Interviewer: The target is holo-[acyl-carrier-protein] synthase from a candidate division Zixibacteria bacterium, with this sequence: MNEENLQSSFFEKNVSLGVDIESIERFKEMISRFKRSTLKRIYTETELKYCFSKINPAPSLAARFAFKEAAFKALSPLGERIYHRQVEINNSSSGAPQARFVSEELNSKYLLKVTLSHSRHDAIAFVAAIKRDDS

The starting nanobody, numbered sequentially along its chain, is: QVQLVESGGGLVQSGDSLRLSCTASGRISNFYSVGWYRQAPGKRRELVADIFSNGGRYYADSVKGRFTISRDNTKDTVYLQMNSLKPEDTAVYYCNALDLRQFASYWGKGTQVTVSS

This is the structural model for those sequences.
Amino acid sequence: MNEENLQSSFFEKNVSLGVDIESIERFKEMISRFKRSTLKRIYTETELKYCFSKINPAPSLAARFAFKEAAFKALSPLGERIYHRQVEINNSSSGAPQARFVSEELNSKYLLKVTLSHSRHDAIAFVAAIKRDDS
Amino acid sequence: QVQLVESGGGLVQSGDSLRLSCTASGRISNFYSVGWYRQAPGKRRELVADIFSNGGRYYADSVKGRFTISRDNTKDTVYLQMNSLKPEDTAVYYCNALDLRQFASYWGKGTQVTVSS
Repeated sequence: MNEENLQSSFFEKNVSLGVDIESIERFKEMISRFKRSTLKRIYTETELKYCFSKINPAPSLAARFAFKEAAFKALSPLGERIYHRQVEINNSSSGAPQARFVSEELNSKYLLKVTLSHSRHDAIAFVAAIKRDDS
Repeated sequence: QVQLVESGGGLVQSGDSLRLSCTASGRISNFYSVGWYRQAPGKRRELVADIFSNGGRYYADSVKGRFTISRDNTKDTVYLQMNSLKPEDTAVYYCNALDLRQFASYWGKGTQVTVSS
């Protein structure tokens, strides 16, 4: 067994990163053009309820779209191709955003970690996808 | 601007199969996704299946295992293969193409599917 290659091989095979930046202004335009039923092709109902509870939903919609794009980028090298509604952000009781798959099957295979940031103009999401040991 | 034409609807018996087609006047590879909705009388329109530009496919729980969505980019056509049809599948089926570059969606006129017992 080649032990010096085990740590490098594990990281390359089991951990992957993704990032995405989205213009908040474009999501103001999206809201003006799309009905709620169209947004359901992109966002989960939980996410839509949360975002539209805000006076201005565009920043939170932009951040969640950035998360979904970043998650797609992080998962593709691990062999998992997703579409936007398969992943969502839930806020924990502590208030922190927590990434998850809608499917419990996928949650058992991967751990998603997310961090979000924004300026007045842009939202960014950074995602780590980690294969679980027993998958 | 973009036109979608559905075809393949009709009257069938429970257990039968139908194949719906949705042909676009523009290139379907330019859309984020192309999906099928259905609306039964007195019900809200629901998304039944969706095929994404990356090849991902979504199915509503009520049709998983029975319906298959597919795409032929050379014909600019999306198909919905509906097997093991049930009376509760009776609805008008609508094609919808979603363009996230222009923040636009386009609807077809719909095609009636009626499944008798």

Designer: All structures and binding effects here are computed rather than measured, so they may be mistaken.

Interviewer: The first step is Y32Q, in the binder's CDR1, where the tyrosine rests against target H84 and hydrogen-bonds to it. What happens?

Designer: Predicted binding is weaker. Glutamine finds no lasting contact, and although binder N54 picks up target R81, that apparently does not make up for the loss.

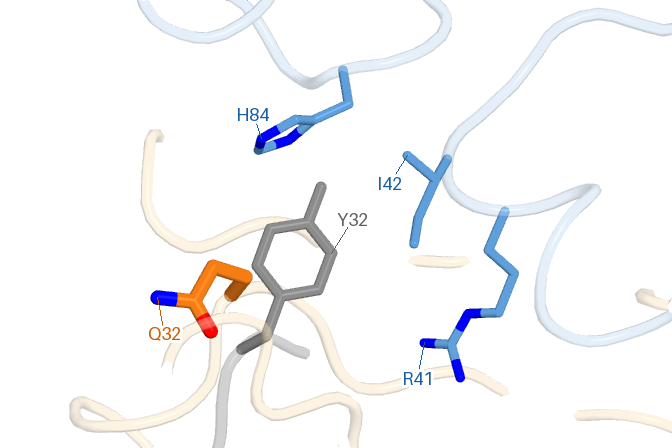
Y32Q near target R41, I42 and H84, with the old side chain in gray, the new one in orange and target residues in blue. Throughout, dashed lines are the polar contacts of just the one model drawn; a bond that most other predictions lack is treated as absent in the text.

Interviewer: What about G56A in CDR2? The glycine has no stable contact with the target.

Designer: That is a predicted gain, and this design becomes the parent for further substitutions. The added methyl group meets target Y83, probably filling a little space beside the ring. Elsewhere, a backbone hydrogen bond forms between binder L100 and target R26, while one between binder N96 and target R41 disappears.

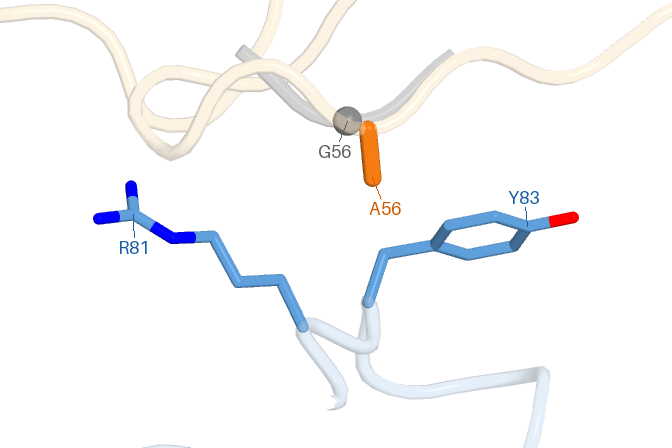
G56A beside target R81 and Y83.

Interviewer: Y58F removes the hydroxyl from a CDR2 tyrosine lying against target Y83 and R85. Does it matter?

Designer: The substitution is predicted to be harmless, but offers no advantage, so Y58 stays. Phenylalanine keeps the Y83 contact and lets go of R85, suggesting that neither the hydroxyl nor the R85 contact contributes much.

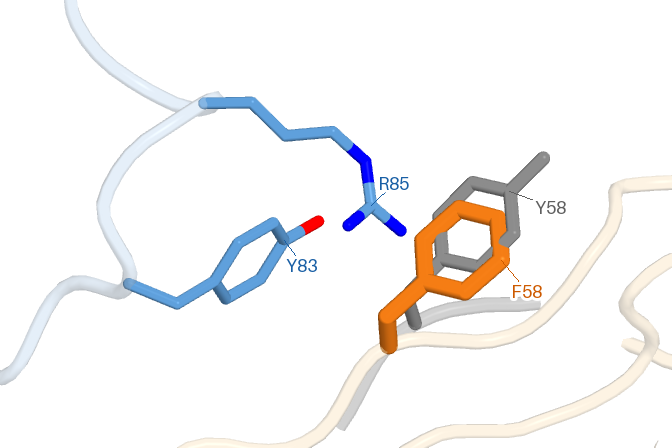
Y58F with target Y83 and R85.

Interviewer: Also in CDR2, N54 touches target F72, makes a backbone hydrogen bond with R81 and bonds to the backbone of I82. How does N54L fare?

Designer: It is expected to be a weaker binder than the parent. Leucine still reaches F72, but both hydrogen bonds vanish. It is similar in size to asparagine and lacks the amide, so polar bonding to this target loop seems to be what counts. N54 is kept.

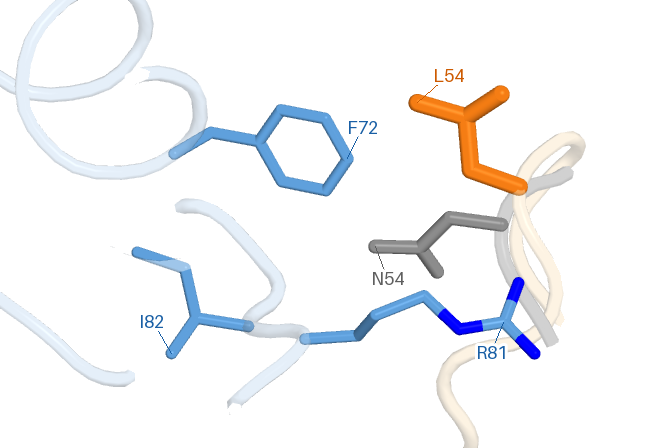
N54L next to target F72, R81 and I82.

Interviewer: In CDR3, L100 sits against target F34, I42 and F65, with that backbone bond to R26. What does L100A do?

Designer: It brings a large predicted loss. Of those partners, alanine retains only F65. Binder R101 gains a backbone bond to target R26, and binder F103 meets target F27, without rescuing the design. The leucine, which stays, probably fills a hydrophobic patch that a methyl group cannot cover.

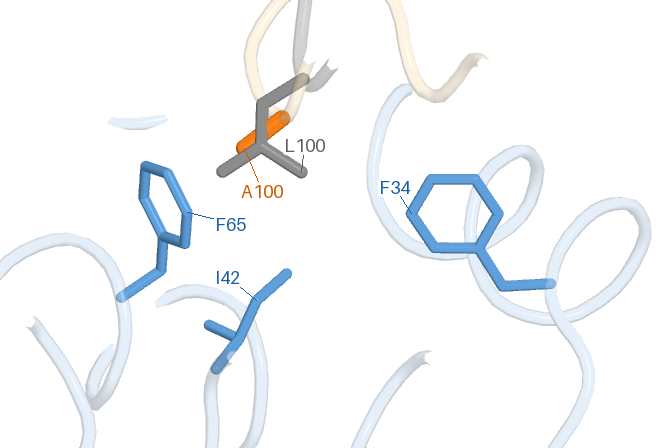
L100A among target F34, I42 and F65.

Interviewer: Nearby, binder L98 contacts target F34, T38 and R41. And if the step is L98M?

Designer: Predicted binding is weaker, so the parent is unchanged. Methionine keeps those neighbors and adds I42, so the contacts alone do not explain the result. Its more flexible chain may cost more to hold in place.

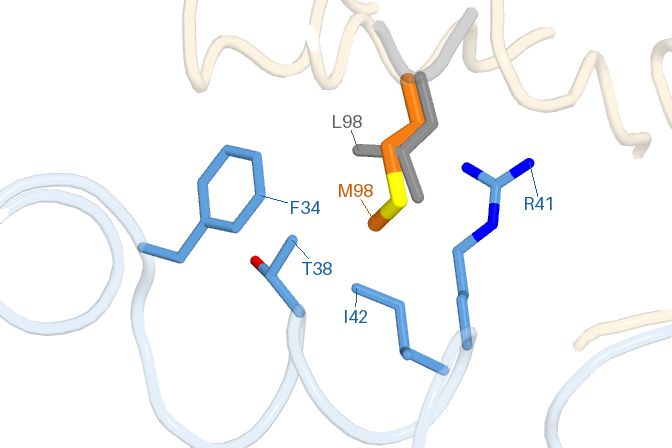
L98M with target F34, T38, R41 and I42.

Interviewer: Y58R puts a positive charge where the binder's tyrosine meets target Y83 and R85. What follows?

Designer: Essentially no predicted change, and the tyrosine stays. Arginine still lies against Y83, but comes close to the positive charges of target R41 and R85, and the salt bridge from binder D50 to R41 is lost. That looks unfavorable, and the contacts do not show why it is tolerated.

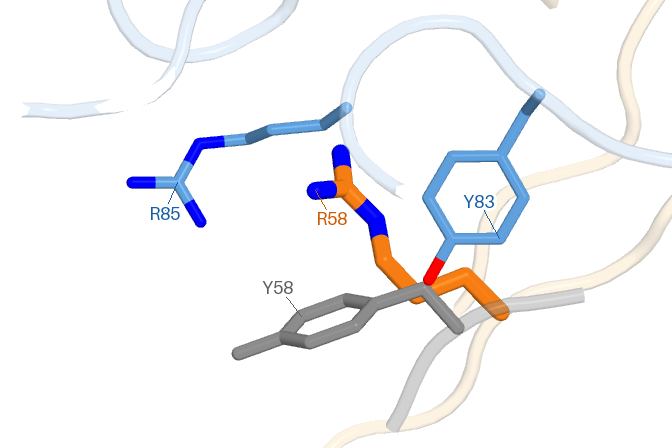
Y58R beside target Y83 and R85.

Interviewer: F103V shrinks a CDR3 residue that in this parent touches target R26, M30, R33 and F34. How does it compare?

Designer: It is predicted to be helpful, and V103 joins A56 in the parent. Valine contacts target E29, M30, R33 and F34, giving up R26. A compact, branched side chain may settle against this helix more comfortably than the ring does.

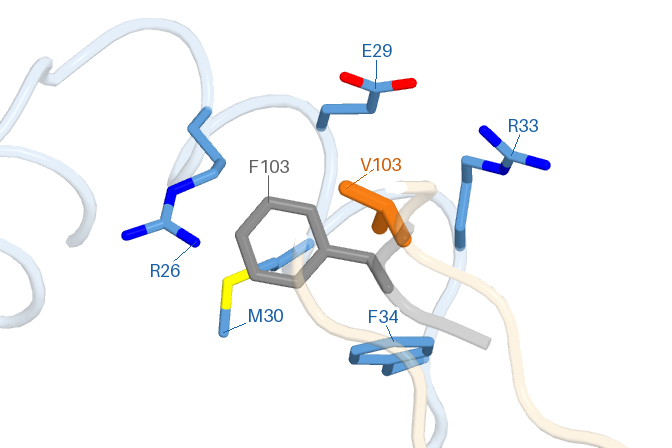
F103V against target R26, E29, M30, R33 and F34.

Interviewer: Next is L98Y, again replacing the binder leucine beside target F34, T38 and R41. What is the outcome?

Designer: Predicted binding is much weaker, and L98 remains. Tyrosine hydrogen-bonds to the backbone of T38 and touches R41 and I42, but leaves F34. Other contacts also go: binder Y32 with target I42, binder Y58 with target R85, and binder L100 with target F34. The bulky ring probably disturbs the surrounding fit.

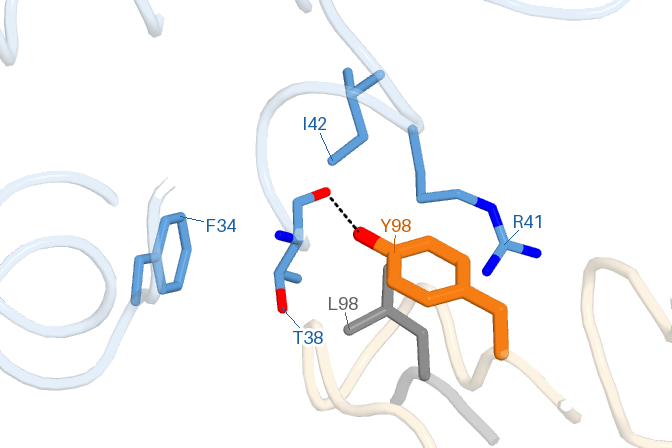
L98Y near target F34, T38, R41 and I42.

Interviewer: Q102 in CDR3 makes a backbone hydrogen bond to target R33. What comes of Q102R?

Designer: It is predicted to be neutral and is not carried forward. Arginine makes the same bond, which plausibly depends little on the side chain. Binder N54 loses its backbone bond to target R81, at no evident overall cost.

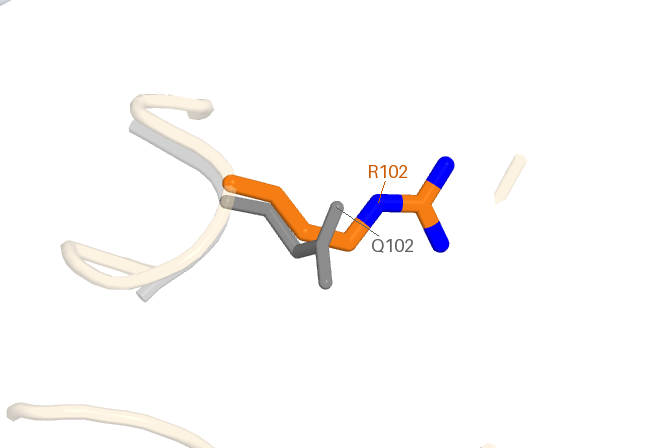
The Q102R substitution in the binder.

Interviewer: Now two CDR1 substitutions come together, Y32V and S33A. The tyrosine touches target I42 and H84 and hydrogen-bonds to H84, while the serine hydrogen-bonds to target R41. How does the pair do?

Designer: This is expected to be a stronger binder, and both enter the parent. Valine keeps only I42, and alanine just grazes R41. Binder A56 gains target I82, while binder N54, Y58 and L100 lose their contacts with target F72, R85 and I42, respectively. With so much lost, the contacts give no clear explanation. Smaller side chains might let the loop sit more easily, but neither substitution can be credited alone.

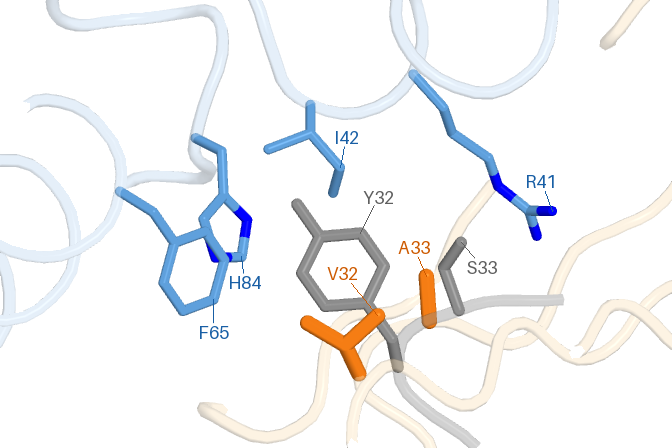
Y32V and S33A with target R41, I42, F65 and H84.

Interviewer: Another CDR1 pair is N30S and V32F. The asparagine has no persistent target contact, and the valine touches target I42. What changes?

Designer: Predicted binding is about level with the parent, so neither is kept. Serine also finds no steady partner, while phenylalanine reaches target I42, F65 and H84. The contacts that binder N54, Y58 and L100 just lost return, but binder L98 loses target I42, and binder N96 loses the backbone bond to target R41 that it has in this parent. These shifts may cancel out.

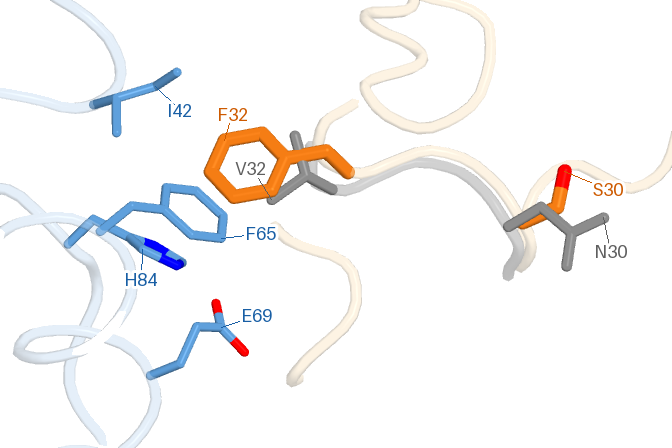
V32F and N30S, with target I42, F65, E69 and H84.

Interviewer: R101 in CDR3 only brushes target R26. Does R101L make a difference?

Designer: No appreciable one is predicted, and R101 stays. Leucine has the same marginal contact, so this side chain probably sits too far toward the edge for its charge to matter much.

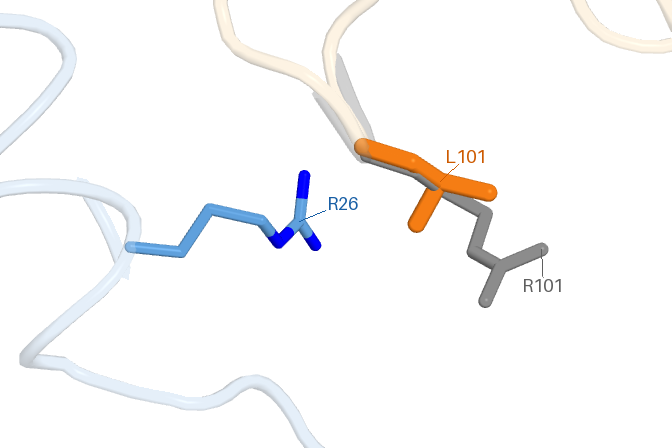
R101L near target R26.

Interviewer: And R57K, in CDR2, where the arginine hardly reaches target Y83?

Designer: Expected binding is much the same, leaving the parent as it is. Lysine preserves both the charge and the glancing contact, so the target likely sees little difference.

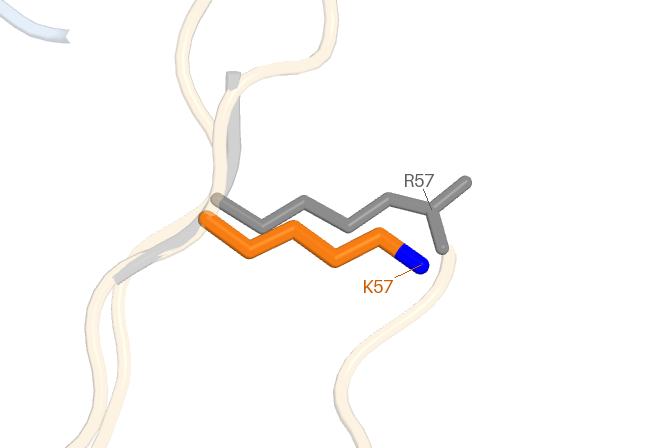
The R57K substitution in the binder.

Interviewer: What about R57A together with Q102E? Binder R57 skims target Y83, and binder Q102 has its backbone bond to target R33.

Designer: The pair gives neither a predicted gain nor a loss, and is not retained. Alanine still skims Y83 and glutamate keeps the bond, though binder N96 loses its backbone bond to target R41. As in the earlier steps at these positions, side-chain identity seems to matter little.

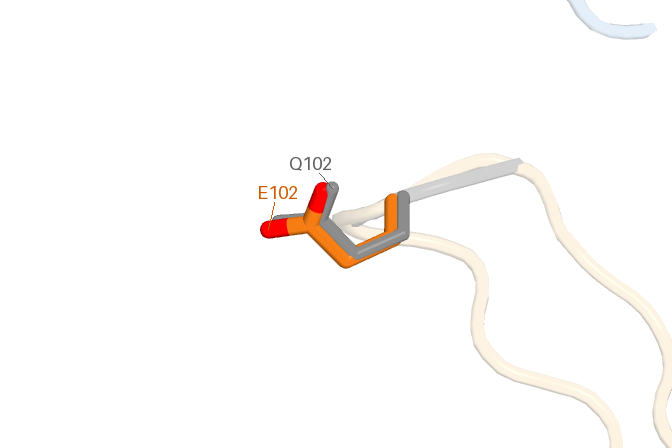
The Q102E substitution in the binder.

Interviewer: Which design comes out best overall?

Designer: The one carrying Y32V, S33A, G56A and F103V. Its predicted binding is much stronger than that of the start, and its interface is modelled with confidence.

Its sequence is: QVQLVESGGGLVQSGDSLRLSCTASGRISNFVAVGWYRQAPGKRRELVADIFSNGARYYADSVKGRFTISRDNTKDTVYLQMNSLKPEDTAVYYCNALDLRQVASYWGKGTQVTVSS

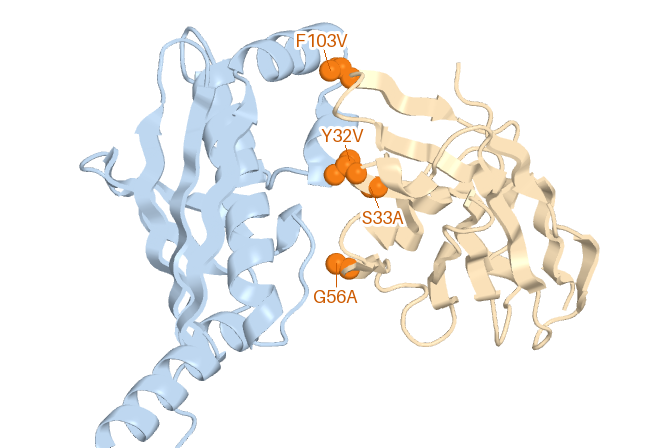
The final complex, with the target in pale blue, the binder in pale orange and side chains that differ from the start as orange spheres.

Interviewer: So what does this target want from a binder?

Designer: The predictions favor medium-sized, branched hydrophobic residues in CDR3. Binder L98, L100 and V103 gather around target F34 and between them cover M30, I42 and F65. They also favor keeping the company around target R41: a salt bridge from binder D50, hydrogen bonds from N96 and packing from framework Y37, although none of these is tested by substitution.

Along target residues R81 to H84, the favored binder offers the amide of N54, the small methyl group of A56 and the rings of F52 and Y58. In CDR1, V32 and A33 are favored as a pair. Binder positions 57, 58, 101 and 102 tolerate the replacements tried.

The predictions argue against trimming L100 to alanine, replacing L98 with methionine or tyrosine, exchanging N54 for leucine, or putting glutamine at binder position 32. Overall, they appear to reward a close fit more than added bulk or extra contacts.